The target is the toxin component, of the RelE family, of a toxin-antitoxin system from Lactobacillales.

Target sequence: MEKPEFETYKRPNGHDEFDEWLQQLPIKDRAKLLQVITDTQDQGLLVAQRMTWVKKIASAKNVYELRSKVSSNIQRALYFHVKGPNVAVKFN

Starting binder, 81 residues: MRIRIRETSTRPLPEGDISAYVLVPATVSYRELARMIIDMSQRRLGRVLIDYEIEKRGNRVRIRIRVRVGDNVREYEEIEE

The two are predicted to dock like this:
């Protein structure tokens, strides 16, 4: 079972558009979205797909949608996958 | 927001030894998404993008990305508005 490790994209100038968007959400919607992200990481993509937390985007290969819901409010995020040798990237 | 990237090996492994899933807001256009994919591939692989191919079919855009890491070449495909 593949367990994804999510990250966000930072522009060269340091702006993180996902984080900025996330901070603009109402606090309950933000908390739920973060919970779904965390659950997806912990439970893996197969479980996340079965639980309808994530799905493939029909119009785009390698692009997926992650969804969260609080009452009638639905939040959507996209994600894509990058693979490669672990020779040049480290997080401090 | 912080999402951890795990370092998977102290020595190079065959393809797929680094795996990252990158979250972006749903309002990002697919063209900007493709640019982010290219940029992240270059950052993660430490090599310059070798080439990319843009194909437009009607209002759909397909971007194929080929990235060199040492002597190896990896291909990624991406789409499209």
């Amino acid at each position: 079972m593949e367990k994804p490790e999510f990250e966000t994209y930072k522009r060269p100038n340091g702006h993180d558009e996902f984080d900025e968007w996330l901070q603009q959400l109402p606090i309950k919607d933000r908390a739920k979205l973060l919970q779904v992200i965390t659950d997806t990481q912990d439970q893996g993509l197969l479980v996340a797909q079965r639980m309808t937390w994530v799905k493939k985007i029909a119009s785009a290969k390698n692009v997926y949608e992650l969804r969260s819901k609080v009452s009638s409010n639905i939040q959507r995020a996209l994600y894509f996958h990058v693979k490669g040798p672990n020779v040049a990237v480290k997080f401090n | 927001m912080r999402i951890r990237i795990r370092e998977t090996s102290t020595r190079p492994l065959p393809e797929g030894d680094i795996s990252a899933y990158v979250l972006v807001p749903a309002t990002v256009s697919y063209r900007e998404l493709a640019r982010m994919i290219i940029d992240m591939s270059q950052r993660r692989l430490g090599r310059v993008l070798i080439d990319y191919e843009i194909e437009k079919r009607g209002n759909r855009v397909r971007i194929r990305i080929r990235v060199r890491v040492g002597d190896n070449v990896r291909e990624y495909e991406e789409i499209e508005e």

Structures and outcomes alike were computed, not measured: each effect reported here rests on how a structure prediction model's output scored at the interface.

The starting design served as the first current lead. The first variant carried one replacement, Y76W, in strand 4 of the binder, where Tyr76 lightly touched the target's Lys83. Computed binding stayed about level, so the lead was unchanged. Trp76 made no steady contact with the target. Since the tyrosine had held so little, there was probably little to lose by swapping one aromatic side chain for another.

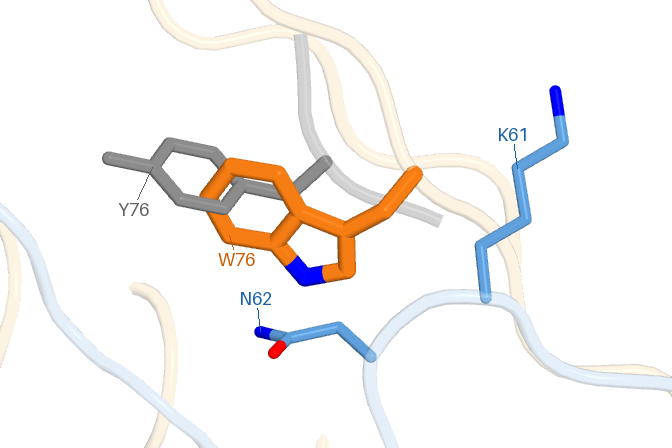
Close-up of Y76W, with the old binder laid onto the new pose, the old side chain in gray, the new one in orange, and the target's Lys61 and Asn62 in blue. Here and below, any dashes link polar atoms that lie close in one sampled model; some don't hold up in repeat predictions, and the text doesn't count them.

The next variant combined A20M, L45V and E80K. In the lead, the backbone of Ala20, in strand 1, hydrogen-bonded with the backbone of the target's Val82. Leu45, in helix 2, packed against Gly84, and Glu80, in strand 4, lightly touched Ser59 and Ala60. Together the replacements were predicted to impair binding, and the lead stood. The model gave no reliable placement for the new side chains, so the contacts cannot explain the drop or say which replacement mattered.

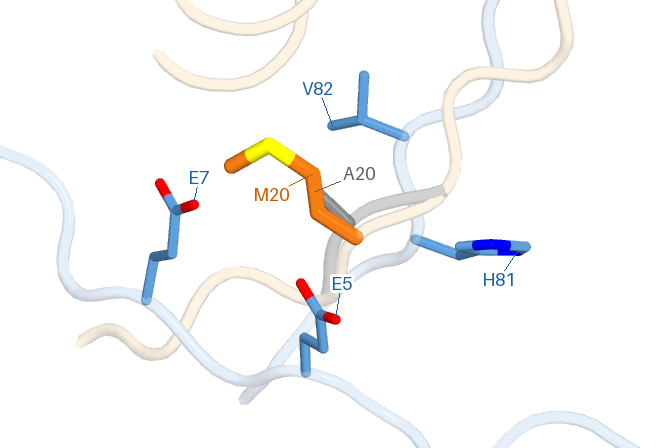
Close-up of A20M, with the target's Glu5, Glu7, His81 and Val82.

Another triple variant started from the same lead: M36H, Y76R and E78I. Met36, in helix 2, packed on the target's Tyr9 and Phe80. Tyr76 brushed Lys83, and Glu78, also in strand 4, lightly touched the stretch from Ala60 to Val63. Computed binding went down, and the lead was kept. Again the new contacts could not be placed with confidence. One possible factor is that Arg76 brought a positive charge towards the target's Lys83, but the three effects were not separated.

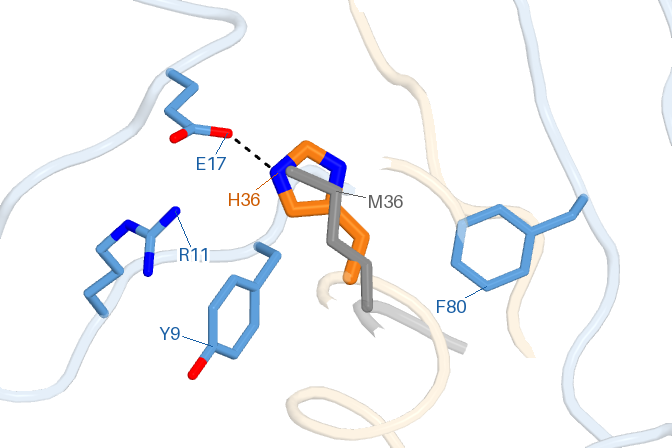
Close-up of M36H, with the target's Tyr9, Arg11, Glu17 and Phe80.

R43M was tested alone. Arg43 sits in helix 2, and its side chain hydrogen-bonded to the backbone of the target's Lys10. The replacement was predicted to impair binding, so arginine stayed in the lead. No trustworthy pose showed what Met43 did instead. The likeliest reason is the loss of the positive charge, since methionine's side chain is neutral.

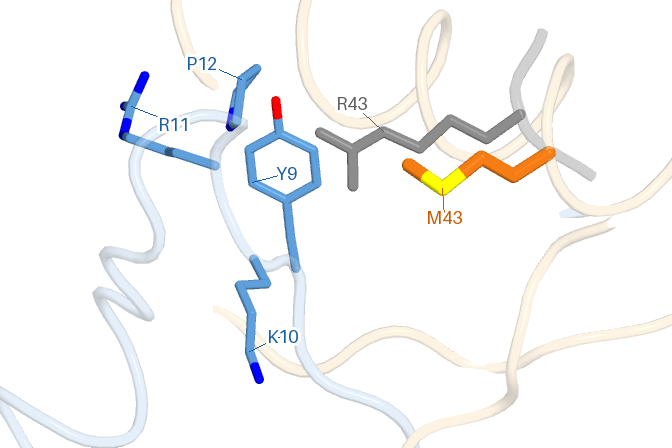
Close-up of R43M, with the target's Tyr9, Lys10, Arg11 and Pro12.

I5Y, D17L and Y30L came next, as a set. Neither Ile5, in helix 1, nor Asp17, in a loop, had a steady contact, while Tyr30, in helix 2, grazed the target's Ile57, Ser59 and Ala60. As a set they left computed binding roughly where it was, and none was carried forward. The pose shifted: Tyr5 packed on Lys61, Leu17 lightly touched Gly84, Pro85 and Asn86, and Leu30 touched nothing steadily. Elsewhere, the binder's Ile18 lost its packing on Gly84. Gains and losses may have offset each other.

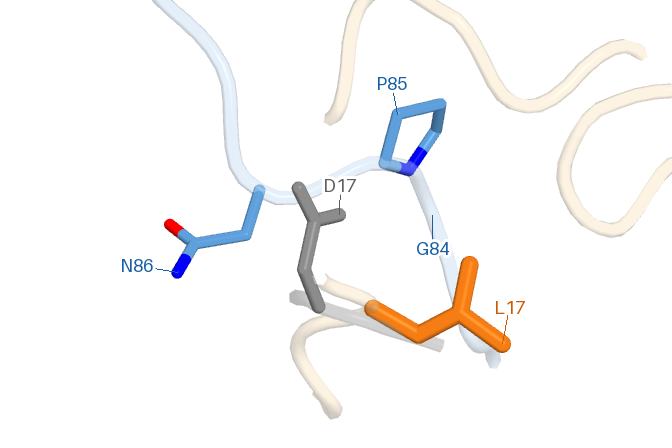
Close-up of D17L, with the target's Gly84, Pro85 and Asn86.

The following variant joined M40F, N72E and Y76W. Met40, in helix 2, packed on the target's Tyr9 and Phe80. Asn72, in strand 4, had no steady contact, and Tyr76 had its light touch on Lys83. Computed binding went up, and all three replacements entered the current lead. Phe40 packed on Glu7 as well as Tyr9 and Phe80, while Glu72 and Trp76 made no steady contact. The pose also shifted, costing Ile18 its packing on Gly84 and Met36 its packing on Phe80. Y76W had been neutral by itself, so the larger aromatic surface of Phe40 is a plausible source of the gain, though this variant did not isolate it.

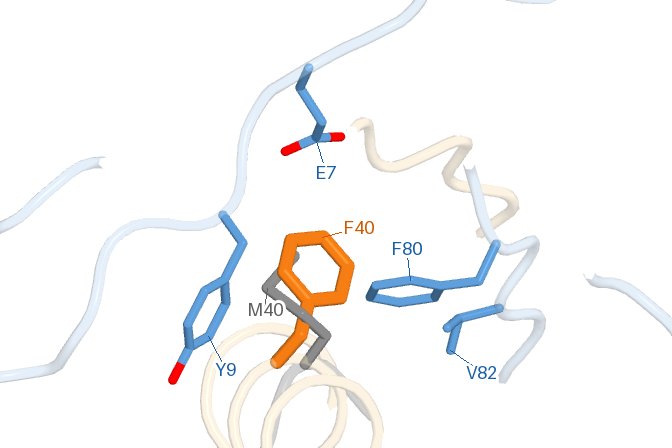
Close-up of M40F, with the target's Glu7, Tyr9, Phe80 and Val82.

With that lead in place, S19D changed a loop residue just before strand 1. Ser19 hydrogen-bonded to the target's His81. Computed binding held steady, and serine was retained. Asp19 kept the hydrogen bond and also packed on His81. Around it, Ile3 gained packing on the target's Thr38 and Ile5 on Phe6 and Glu7, while Ile18 lost Pro85 and Tyr21 lost Glu2. Both side chains are polar and able to hydrogen-bond, which probably made the exchange easy.

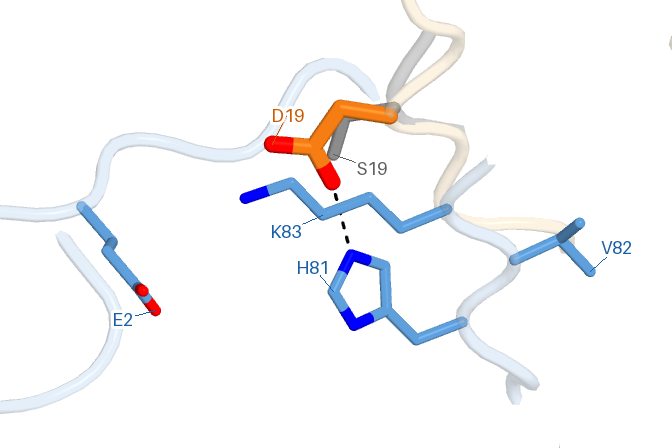
Close-up of S19D, with the target's Glu2, His81, Val82 and Lys83.

L23M tested a buried position in strand 1. Leu23 packed on the target's Phe6, Phe18, Ile37 and Tyr79, and its backbone paired with that of Glu7. The replacement made no clear difference to computed binding, and leucine remained. Met23 reproduced every one of those contacts, although Ile18 lost packing on Pro85. Methionine is also hydrophobic and of similar size, which likely explains the tolerance.

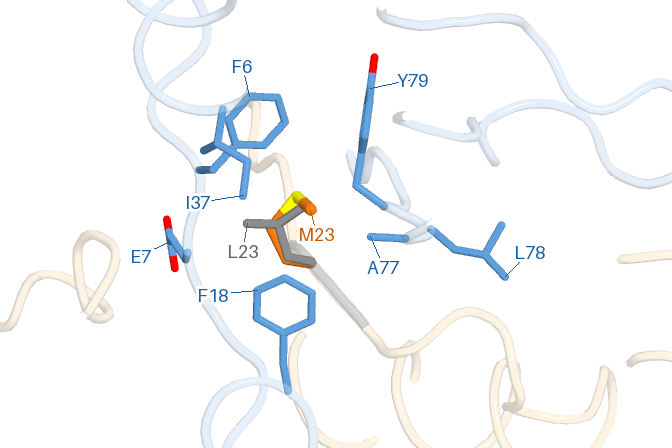
Close-up of L23M, with the target's Phe6, Glu7, Phe18, Ile37, Ala77, Leu78 and Tyr79.

In the loop before strand 1, D17N removed a negative charge from a residue that lightly touched the target's Gly84 and Asn86. Computed binding was essentially unchanged, and the aspartate stayed. Asn17 brushed the same two residues and Pro85. With contacts this slight, the charge was probably of little consequence.

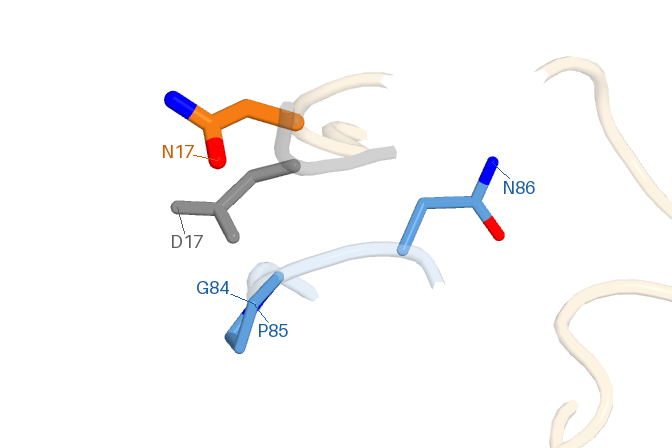
Close-up of D17N, with the target's Gly84, Pro85 and Asn86.

Y21F took a single hydroxyl group off a strand 1 residue with many contacts. Tyr21 hydrogen-bonded to the target's Glu2 and His81, packed on both of them and on Pro4, Phe6, Leu45 and Tyr79, and paired through its backbone with Glu7. Computed binding came out about the same, so tyrosine was kept. Phe21 lost the side-chain hydrogen bonds but retained all the packing and the backbone pairing. The aromatic ring therefore seems to matter more here than the hydroxyl.

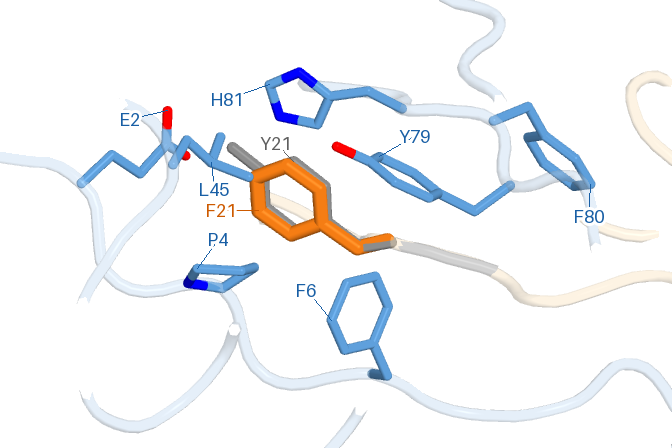
Close-up of Y21F, with the target's Glu2, Pro4, Phe6, Leu45, Tyr79, Phe80 and His81.

R11Y, D71L and E78Q were then made together. Arg11 and Asp71, both in loops, had no steady contact with the target, and Glu78 lightly touched Lys61. The combination barely moved computed binding, and the lead was not altered. Tyr11 and Leu71 stayed out of steady contact, and Gln78 lightly touched Ala60 and Lys61. Changes at residues that hold so little would be expected to count for little.

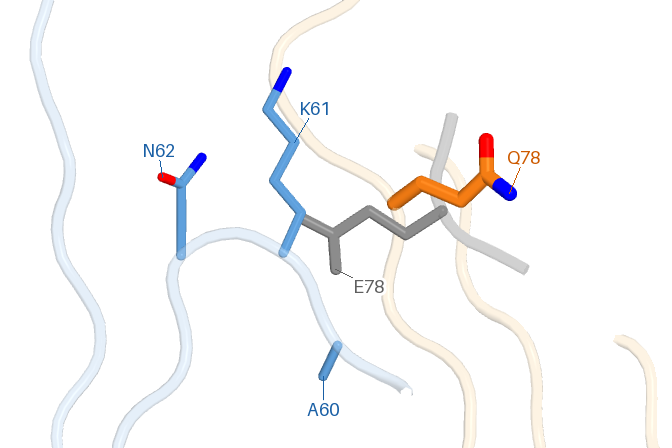
Close-up of E78Q, with the target's Ala60, Lys61 and Asn62.

E72Y returned to strand 4, to the glutamate introduced with M40F, which still had no steady contact. Computed binding remained level, and Glu72 was kept. Tyr72 found no steady contact either. In this pose, the side chain at position 72 was apparently too detached from the target for its identity to matter.

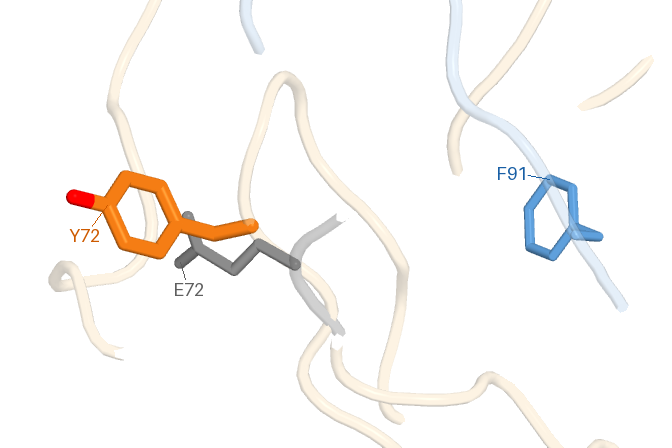
Close-up of E72Y, with the target's Phe91.

A20Y placed a large aromatic side chain in strand 1, where Ala20 had contributed its backbone pairing with the target's Val82. The replacement was predicted to improve binding, and it joined the current lead. Tyr20 preserved that pairing, packed on Gly84 and Pro85, and hydrogen-bonded through its side chain to the backbone of Pro85 and Val87. The pose shifted as well: Leu23 gained contacts with Thr8 and Tyr9, and Arg44 with the backbone of Val87, while Val22 lost Thr8 and Phe40 lost Tyr9. As this was a single replacement, the gain belongs to it, probably because tyrosine offers both an aromatic surface and a polar hydroxyl where alanine offered neither.

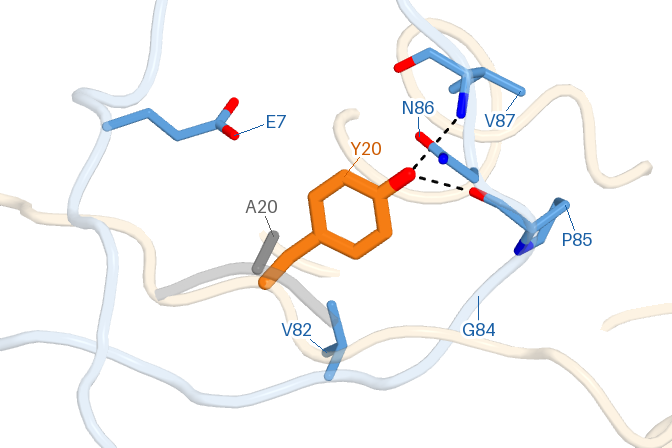
Close-up of A20Y, with the target's Glu7, Val82, Gly84, Pro85, Asn86 and Val87.

F40L probed the helix 2 position where Phe40 now packed on the target's Glu7 and Phe80. Computed binding went down, and phenylalanine was retained. Leu40 packed on Tyr9 and Phe80 but no longer on Glu7. The pose moved too: Tyr20 turned to Glu7 and Val82, losing its packing on Gly84 and its hydrogen bond to the backbone of Pro85. Leucine is smaller and not aromatic, which likely made it a poorer partner for this surface.

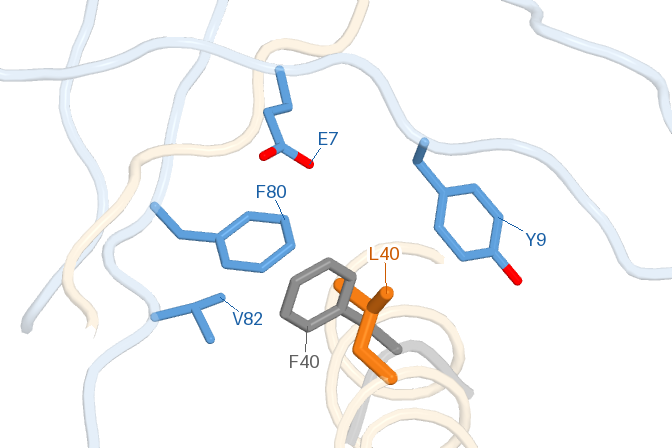
Close-up of F40L, with the target's Glu7, Tyr9, Phe80 and Val82.

S19D was tried again, now alongside Tyr20. In this lead, Ser19 hydrogen-bonded to both Glu2 and His81 of the target. Computed binding again stayed put, and so did serine. Asp19 kept the hydrogen bond to His81, packed on His81 and Lys83, and formed a salt bridge with Lys83. It also lay close to Glu2, another negative charge, and that repulsion may have cancelled the benefit of the salt bridge.

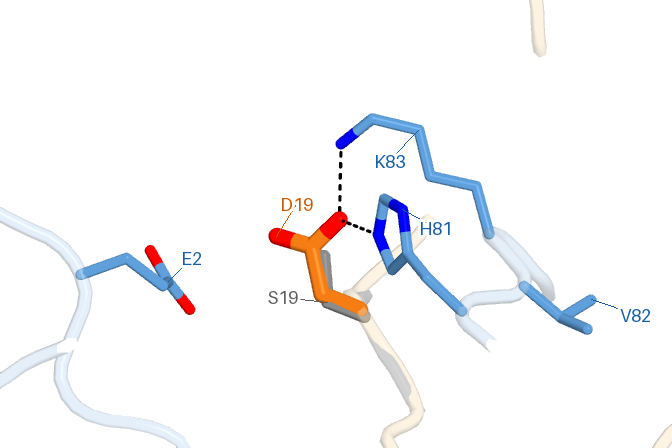
Close-up of S19D, with the target's Glu2, His81, Val82 and Lys83.

R74Q altered a strand 4 residue that had no steady contact with the target. Computed binding was little changed, and arginine stayed. Gln74 made no steady contact either. Phe40 regained packing on Tyr9, while the salt bridge between the binder's Glu32 and the target's Arg11 was lost. With nothing held at position 74 before or after, a flat result is unsurprising.

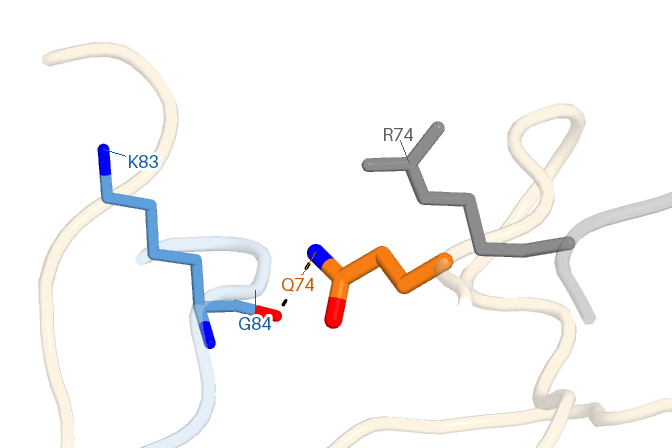
Close-up of R74Q, with the target's Lys83 and Gly84.

E7R, P25I and R43K formed the next variant. The binder's Glu7, in helix 1, had no steady contact. Pro25, at the end of strand 1, packed on the target's Glu17 and Phe18, and Arg43 hydrogen-bonded to the backbone of Lys10 and packed on Pro12. Computed binding was about equal to the lead's, and none of the three was adopted. Arg7 brushed Asn92, Ile25 packed on Glu17, Phe18 and Trp21, and Lys43 lost the hydrogen bond, keeping a light touch on Pro12. Retaining a hydrophobic side chain at 25 and a positive charge at 43 may have limited the damage, though the effects were not separated.

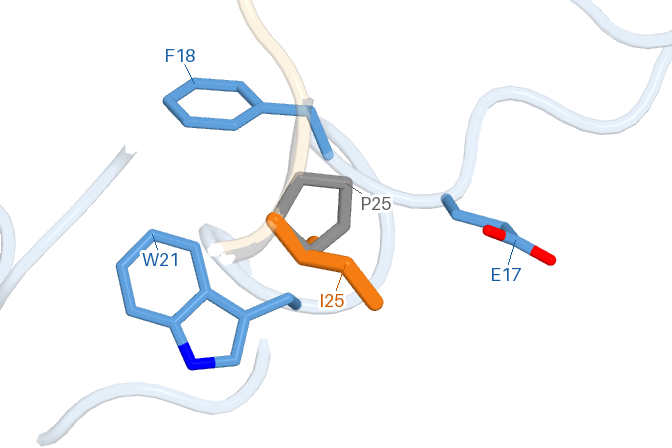
Close-up of P25I, with the target's Glu17, Phe18 and Trp21.

I18V, R74Q and E78M were combined next. Ile18, in the loop before strand 1, paired through its backbone with the target's Gly84 and packed on Asn86. Arg74 and Glu78 had no steady contact. Computed binding went up by a large margin, and all three replacements were carried forward. Val18 kept its backbone pairing. Gln74 now hydrogen-bonded through its side chain to the backbone of His81 and Lys83 and packed on Val82 and Lys83, while Met78 packed on Val63. R74Q had been neutral alone, when it reached nothing. The shifted pose, with strand 4 in fuller contact, probably underlies the gain, but the share owed to each replacement is unknown.

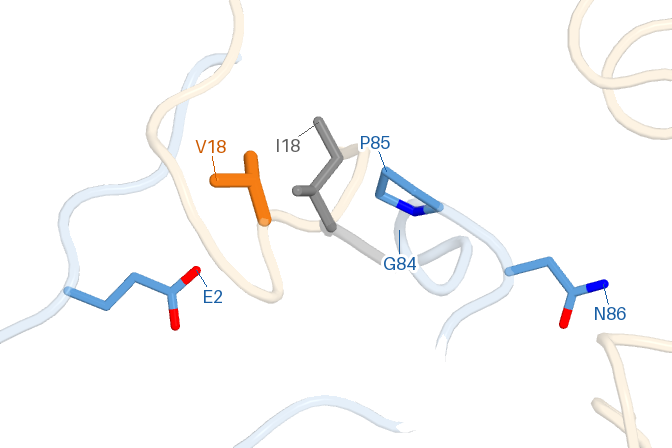
Close-up of I18V, with the target's Glu2, Gly84, Pro85 and Asn86.

From that lead came P25S, A26W and M36V. Pro25 packed on the target's Glu17, Phe18 and Trp21, Ala26 on Arg76 and Ala77, and Met36 on Tyr9. The set was predicted to impair binding, and the lead stood. Ser25 was left with light touches on Phe18 and Leu78. Trp26 spread over Glu65, Arg76, Ala77 and Leu78, and Val36 packed on Tyr9 and Phe80. Small, polar serine probably suited the hydrophobic patch at Phe18 and Trp21 poorly, though the drop cannot be pinned on it alone.

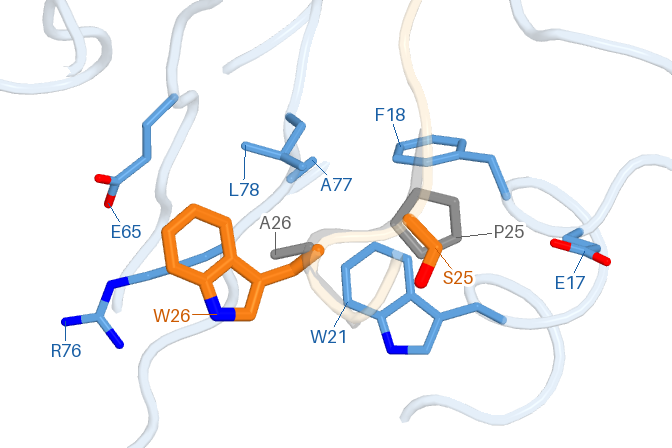
Close-up of A26W and P25S, with the target's Glu17, Phe18, Trp21, Glu65, Arg76, Ala77 and Leu78.

The best design overall was therefore the lead that carried I18V, A20Y, M40F, N72E, R74Q, Y76W and E78M relative to the start. Its computed binding was far better than the starting design's.

Final binder sequence: MRIRIRETSTRPLPEGDVSYYVLVPATVSYRELARMIIDFSQRRLGRVLIDYEIEKRGNRVRIRIRVRVGDEVQEWEMIEE

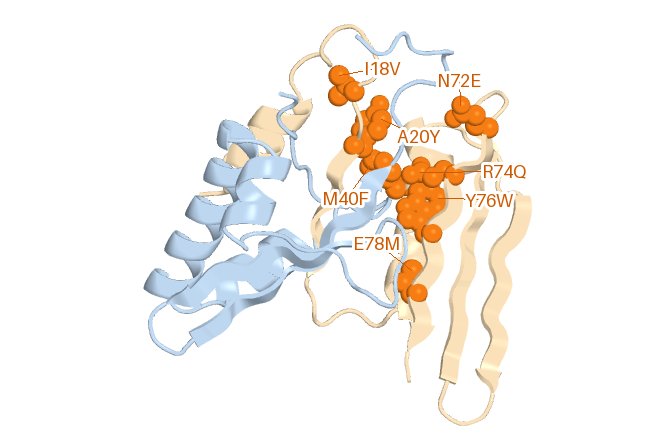
The whole final complex, with the target in pale blue, the binder in pale orange, and the side chains that differ from the start as orange spheres.

What this target wants, as far as the predictions can say, is a binder that covers it from three sides. Strand 1 is the core. Its backbone, from residue 20 to 24, pairs with the target's Glu7, Leu78, Phe80 and Val82, while its side chains fill hydrophobic ground. The predictions favor an aromatic residue at 21, where the hydroxyl proved dispensable, and leucine or methionine at 23. Tyrosine at 20 has the clearest support, having raised computed binding alone. Position 25 appears to want a hydrophobic side chain, and serine there is best avoided, though both tests came in groups.

Helix 2 lies against Tyr9 and Phe80. Phenylalanine is favored at 40, where leucine alone lowered computed binding. Position 43 favors a positive charge: methionine failed alone, and lysine was tolerated within a group. Replacing Met36 with histidine or valine accompanied losses, but always with other changes.

Strand 4 rewards side chains that actually reach the target. In the final pose, Gln74, Trp76 and Met78 all do so, and Glu72 forms a salt bridge with Lys83. The evidence for each is shared, and Gln74 did nothing until the pose brought it into contact. Arginine at 76 and isoleucine at 78 appeared in a losing group, so they remain doubtful rather than excluded.

Some positions are forgiving. Serine and aspartate scored alike at 19, as did aspartate and asparagine at 17. The predictions favor spending changes where a side chain can gain a real contact, and avoiding those that strip hydrophobic surface, aromatic rings or positive charge from places already using them.